Substitutions in a minibinder against a DUF523 domain-containing protein

The target was a DUF523 domain-containing protein from Campylobacterota.

Target sequence: MSKKVKVAVSACLLGQNCRYDGSNKKDESLQSVLKGCDEVIAFCPEDAILGTPRETIDIVNGRAIGNESGEDYTEWIEKYASDLCQKHPDIDMFVVKSKSPSCALSSAKHFDEEKNLIKKGEGIFTKTVQKIKPNTTIFEREGK

Starting binder sequence: MTLEERYEELARRLPLAATFLEMMQISMSPADIRRLAAELRAEPSPDERLRIGRKAASVFGLPDDEVREVLDLFVDFAEAQ

Modelled complex:
Amino acid sequence: MSKKVKVAVSACLLGQNCRYDGSNKKDESLQSVLKGCDEVIAFCPEDAILGTPRETIDIVNGRAIGNESGEDYTEWIEKYASDLCQKHPDIDMFVVKSKSPSCALSSAKHFDEEKNLIKKGEGIFTKTVQKIKPNTTIFEREGK
Amino acid sequence: MTLEERYEELARRLPLAATFLEMMQISMSPADIRRLAAELRAEPSPDERLRIGRKAASVFGLPDDEVREVLDLFVDFAEAQ
């Protein structure tokens, strides 16, 4: 019997209205691949923690900082990631939204304290997932 | 074996790798698919082919030997078009 595939997907790519402004980035091509998967788990750390609509966040010196509040959401996002991985230890693949300060794999902007762009890299959620599951498969999608 | 039969064999044996191949195919324009396939075909080093493929597909976590199988099939699908 072939092994079944369990995929965790950024909720906005599934069409949920959970981006900071209440929009989505539904990824129609992704839907066809997901129909072949046995289980799809939606996640959105920022919606769960900050709600929708919400302030935007930036990554400043590795910390997730609210652009209106100045609140540091880093540990909340890390806990959300660890709770998800604990609840679903058998996730085979993550599909994450590009450019997201929480979800991105390679395209999240990282700033210094003066808001100069230092690099692009992981969002806080994805970085935490990689620490917990260092061999997990992660794919990045822009959506639309 | 046809390309479709090779895909089905991959999907039976390594369903995650087969899912990853599908993700690559939906993530790239036809022009980018041809460009990547040509680059992979032109590179004789297995380790450099792996690096090229992982970078182009923004993939993390899939074992090297599975990525190699995926890239071989990706190239053959691209060339059959």

All structures and binding effects were computed rather than measured, and may be mistaken.

The first mutant, carrying P15Q and L62H in the binder, was predicted to weaken binding greatly, so the starting sequence remained the working design. Pro15 in helix 2 had rested against target Lys3 and Val5, while loop residue Leu62 only grazed target Thr137. Both substitutions made a nonpolar side chain polar, but the mutant could not be placed reliably on the target, and neither could be singled out.

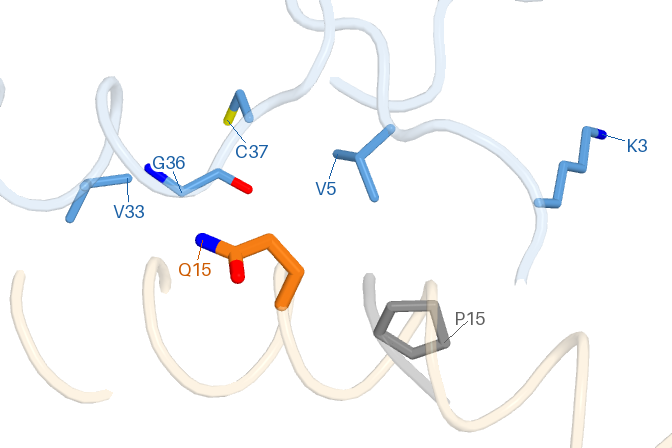
P15Q is shown with the old side chain in gray, the new one in orange, and target Lys3, Val5, Val33, Gly36 and Cys37 in blue. In every panel, a dashed line is a polar contact in that particular model; the text goes by what most predictions agree on, which may be fewer bonds.

I26T with F60V was a predicted gain for binding, and both were carried forward. In helix 2, Ile26 had packed against target Ser29, Val33 and Arg141. Thr26 still packed against the first two, and added backbone hydrogen bonds with Ser29 and Arg141 and a side-chain bond to Arg141, suggesting that a hydroxyl suited this partly polar patch. In the binder's loop, Val60 retained the phenylalanine's contact with target Leu105 and backbone bond with target Ile138, and also packed against Ile138. Either substitution could have supplied the gain.

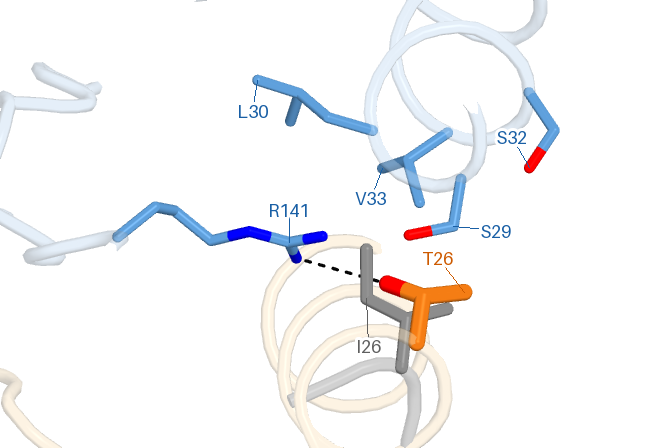
I26T is shown with target Ser29, Leu30, Ser32, Val33 and Arg141.

S58G improved predicted affinity for the target and joined the working design. Serine and glycine at this loop position made the same backbone hydrogen bond with target Glu140. Elsewhere, binder Pro15 replaced Thr19 against target Lys3, and binder Gly61 lost a hydrogen bond to target Thr137. These contacts did not clearly explain the gain, though glycine may have let the loop meet Glu140 with less strain.

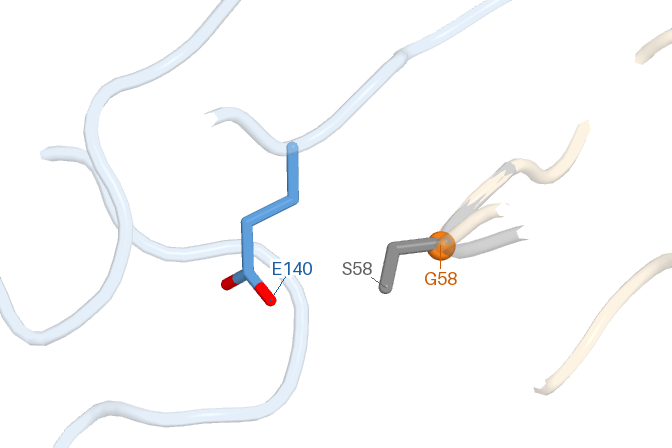
S58G is shown with target Glu140.

L16P with S27D, set against the working design, gave a tie in predicted binding and was not retained. In helix 2, Leu16 had packed against target Asp92 and Met93, which proline only brushed. Binder Ser27 had made little contact, whereas aspartate formed a salt bridge with target Arg141 and lay against target Phe139, but also approached the like charge of the target's own Asp27. Favorable and unfavorable effects may have cancelled.

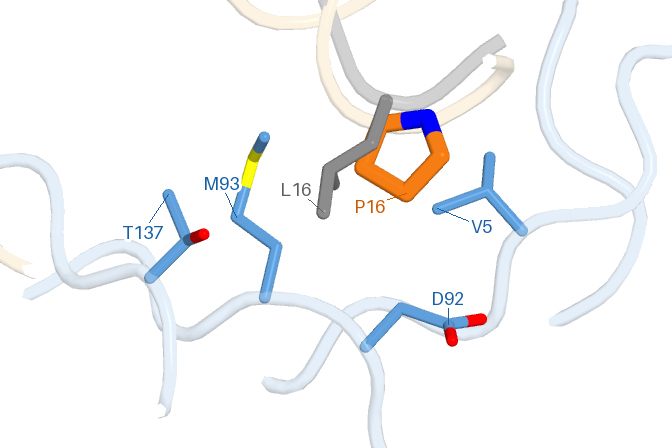
L16P is shown with target Val5, Asp92, Met93 and Thr137.

T26A in the binder weakened modelled binding to the target. Alanine kept the packing and backbone hydrogen bond with target Ser29, but lost the threonine's hydrogen bonding to target Arg141 and its contact with Val33. This single substitution suggested that threonine's hydroxyl and methyl groups were useful where polar and nonpolar target residues met.

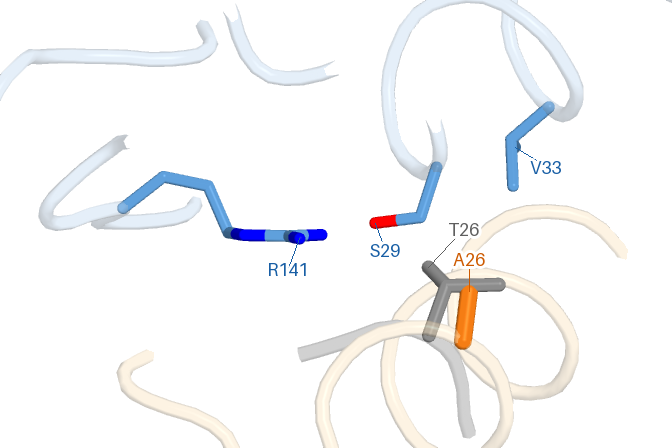
T26A is shown with target Ser29, Val33 and Arg141.

G58F was a large loss for predicted binding. The loop's backbone hydrogen bond with target Glu140 disappeared, and the new ring made only glancing contact with target Leu105. Farther away, binder Leu16 lost its packing against target Met93, and target Lys3 lost both its contact with binder Ala11 and its salt bridge with binder Glu22. The bulky side chain probably disturbed the seating of the binder well beyond the loop.

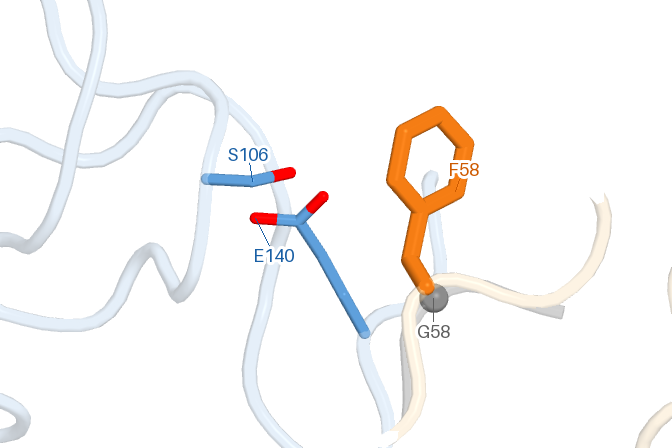
G58F is shown with target Ser106 and Glu140.

D47E with G58A lowered predicted affinity for the target. Position 47 in helix 4 had no stable target contact with either acidic side chain, and Ala58 preserved the glycine's backbone bond with target Glu140. The contacts therefore left the loss unexplained. A loop preference for glycine would agree with the serine and phenylalanine results, although an effect of D47E could not be excluded.

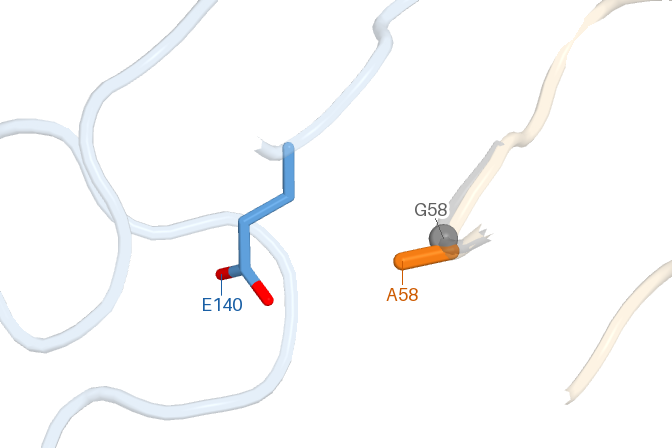
G58A is shown with target Glu140.

For T26Y with A57G, the predicted binding advantage lay with the working design. Tyr26 touched target Val33 but made none of the threonine's hydrogen bonds to Ser29 and Arg141, and binder Met23 also lost its backbone bond to target Arg141. The tyrosine was probably too long to place its hydroxyl in the same site. In helix 4, Ala57 had skimmed target Phe139 and Glu140, and glycine skimmed only Phe139. Glycine's low helix propensity may have added to the cost.

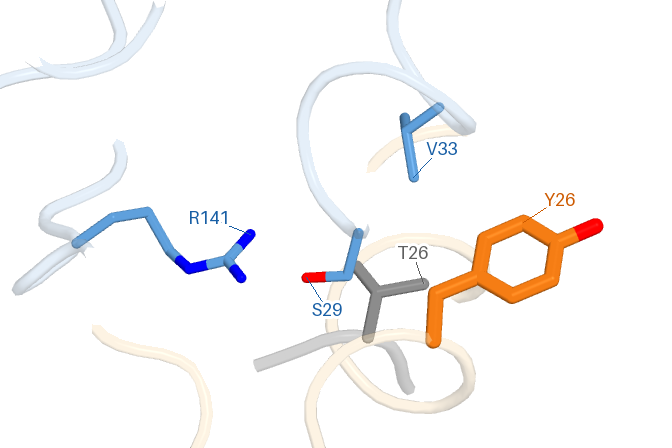
T26Y is shown with target Ser29, Val33 and Arg141.

M23R and S27L in the binder's helix 2 sharply weakened predicted binding, and no dependable model of the complex emerged. Met23 had occupied a hydrophobic patch formed by target Leu30, Val33, Val95 and Phe139, while Ser27 lay at the margin of target Phe139 and Arg141. Burying a charged arginine in that patch would probably be costly, but the larger leucine at position 27 might also have interfered.

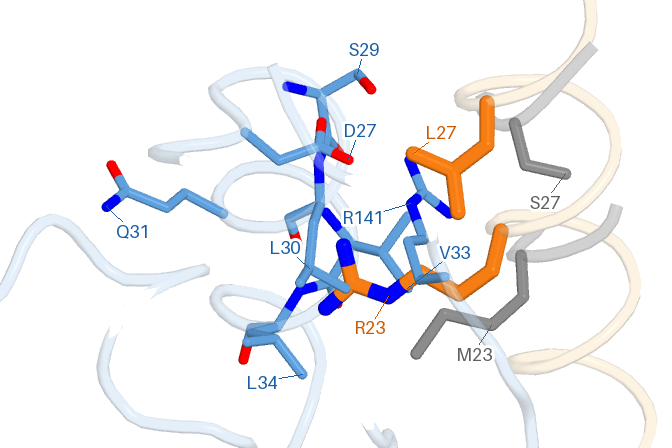
M23R and S27L are laid onto the working design's pose, with target Asp27, Ser29, Leu30, Val33, Leu34 and Arg141.

E22W with S27Y was a large loss for computed binding, and the mutant's position on the target was uncertain. Glu22 in helix 2 had formed a salt bridge with target Lys3 and rested against Val33. Tryptophan could not supply that charge pairing, and tyrosine added a ring where the small Ser27 had scarcely met the target. Lost charge, added bulk or both could have been responsible.

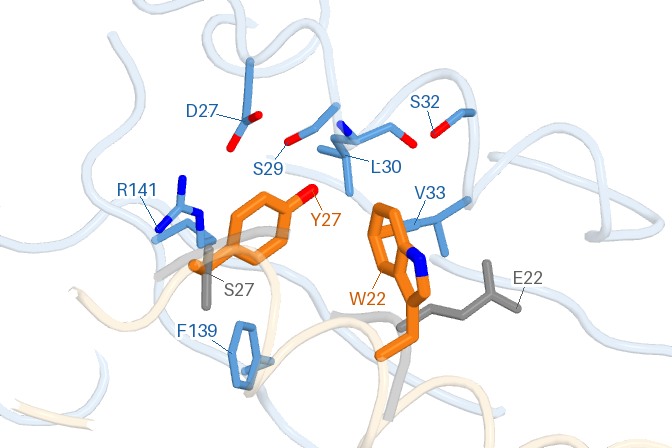
S27Y and E22W are shown with target Asp27, Ser29, Leu30, Val33, Phe139 and Arg141.

T19S reduced predicted affinity for the target. Both threonine and serine at this helix 2 position contacted target Met93, and the mutant even gained contacts elsewhere, including binder Leu16 with target Val5 and binder Met23 with target Arg141. The contacts did not account for the decline, although removing a methyl group may have loosened the fit against the methionine.

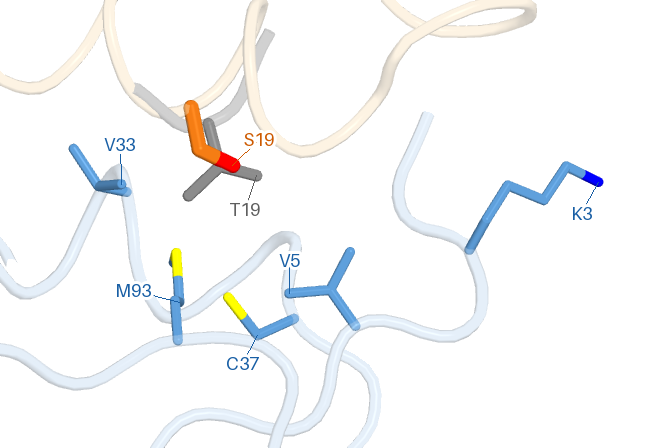
T19S is shown with target Lys3, Val5, Val33, Cys37 and Met93.

Comparing F20Y plus S27D with the working design gave the working design the advantage in predicted binding. Tyr20 in helix 2 lay against target Phe139 as Phe20 had, but brought a hydroxyl to a nonpolar contact. Aspartate at binder position 27 again formed a salt bridge with target Arg141 while sitting near target Asp27. Burial of the hydroxyl or repulsion between the acids may have outweighed the new charge pair.

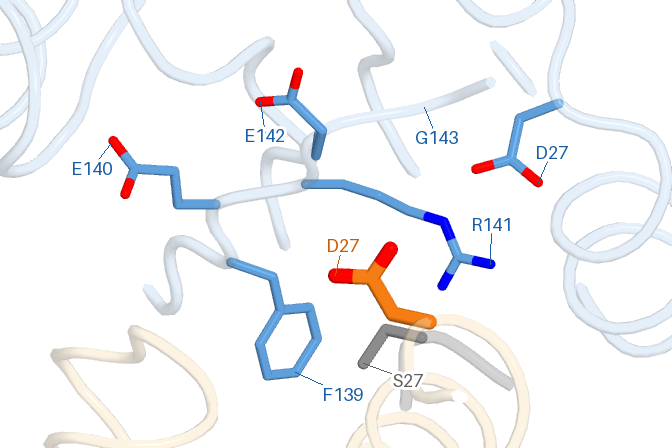
S27D is shown with target Asp27, Phe139, Glu140, Arg141 and Glu142.

F20V and V67F in the binder greatly strengthened predicted binding, and both entered the working design. Whereas Phe20 had packed against target Phe139, Val20 only lightly touched Met93, Thr137 and Phe139. Binder Met24 now packed against Phe139, and binder Thr19 lost its contact with target Met93. Position 67 in helix 5 made no persistent target contact before or after. The smaller residue at 20 may have let helix 2 settle differently, or Phe67 may have improved the binder's internal packing, but no mutant separated these effects.

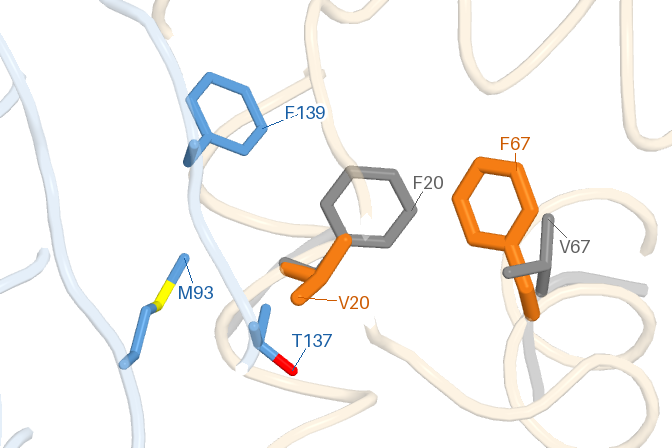
F20V and V67F are shown with target Met93, Thr137 and Phe139.

S27V was a large predicted loss for binding. Valine packed against target Arg141, which serine had hardly reached, but the backbone hydrogen bonds from binder Met23 to target Arg141 and from binder Thr26 to target Ser29 were lost. A branched, nonpolar side chain apparently disrupted the neighboring polar contacts, and a new backbone bond from binder Leu62 to target Thr137 did not compensate.

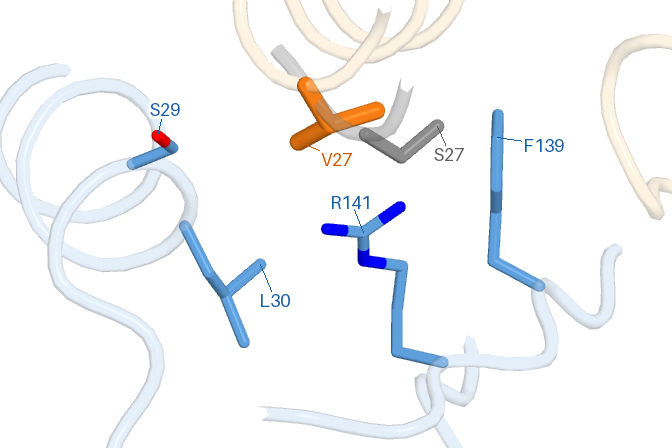
S27V is shown with target Ser29, Leu30, Phe139 and Arg141.

G58N with V60G greatly lowered predicted affinity for the target. Asn58 exchanged the glycine's backbone pairing with target Glu140 for side-chain hydrogen bonds to Ser106 and Glu140, along with packing against Glu140. Gly60 kept the backbone bond with target Ile138 but lost the valine's packing against Leu105 and Ile138. The loop thus gave up both a backbone pairing and a hydrophobic contact, either of which could have mattered.

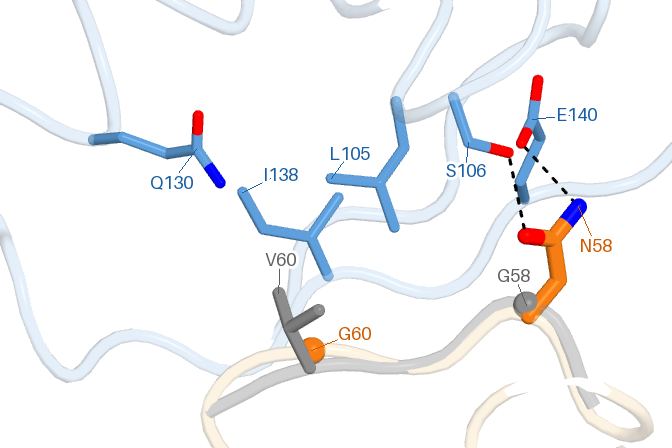
G58N and V60G are shown with target Leu105, Ser106, Gln130, Ile138 and Glu140.

V60G alone left the working design with a large advantage in predicted binding. The backbone bond with target Ile138 again survived while the packing against Leu105 and Ile138 vanished, and binder Thr26 lost its backbone bond to target Arg141. The loop therefore appeared to need a nonpolar side chain here, for packing and perhaps for rigidity. Because V60G was so costly by itself, the effect of G58N in the preceding mutant remained unresolved.

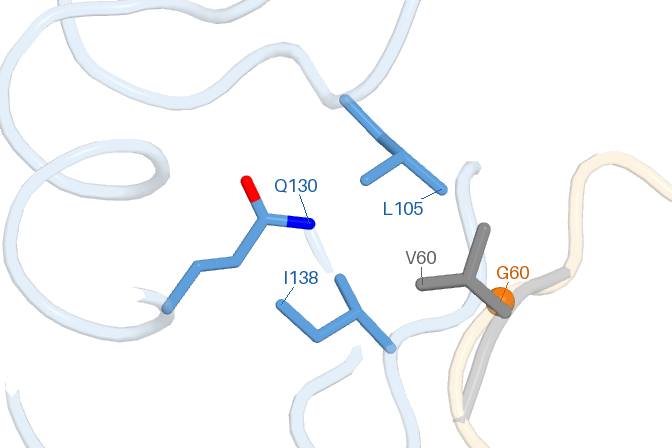
V60G is shown with target Leu105, Gln130 and Ile138.

The best design overall carried F20V, I26T, S58G, F60V and V67F. It was predicted to bind far better than the starting design, with a confidently modelled interface.

Final binder sequence: MTLEERYEELARRLPLAATVLEMMQTSMSPADIRRLAAELRAEPSPDERLRIGRKAAGVVGLPDDEFREVLDLFVDFAEAQ

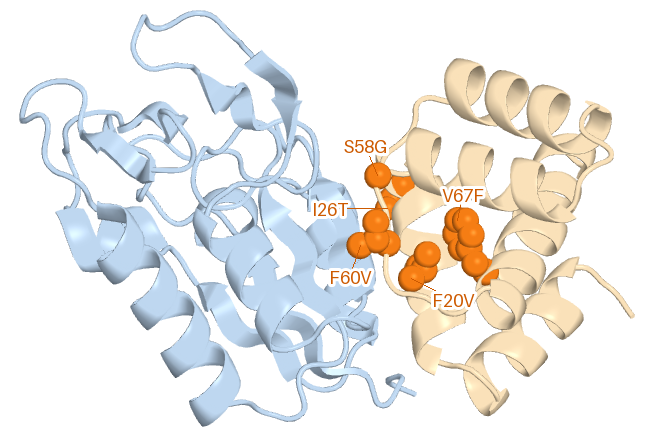
The final complex is shown with the target in pale blue, the binder in pale orange, and side chains that differ from the start as orange spheres.

The predictions favored a binder that engaged this target through helix 2 and the loop at positions 58 to 60. Along the helix, Pro15 lay against target Lys3 and Val5, Leu16 against target Asp92 and Met93, and the acidic Glu22 paired with target Lys3. The nonpolar Met23 covered target Leu30, Val33, Met93, Val95 and Phe139, with binder Met24 also reaching Phe139. None of these positions was varied alone, so their preferences were inferred largely from contacts. Single substitutions gave firmer support for threonine at 26, hydrogen bonded to target Ser29 and Arg141, for serine over valine at 27, and for threonine over serine at 19. Val20 and Phe67 were favored as a pair, despite making little direct contact.

In the loop, the predictions favored glycine at 58 and a compact hydrophobic residue at 60, their backbones paired with target Glu140 and Ile138. Binder Val59 rested on target Phe139, and Val60 on target Leu105 and Ile138. The clearest changes to avoid were adding bulk at 58, removing the side chain at 60, trimming threonine to alanine at 26 and placing a branched nonpolar residue at 27. Glutamine at 15, tryptophan at 22 and arginine at 23 were also suspect, though each was seen only in a double mutant.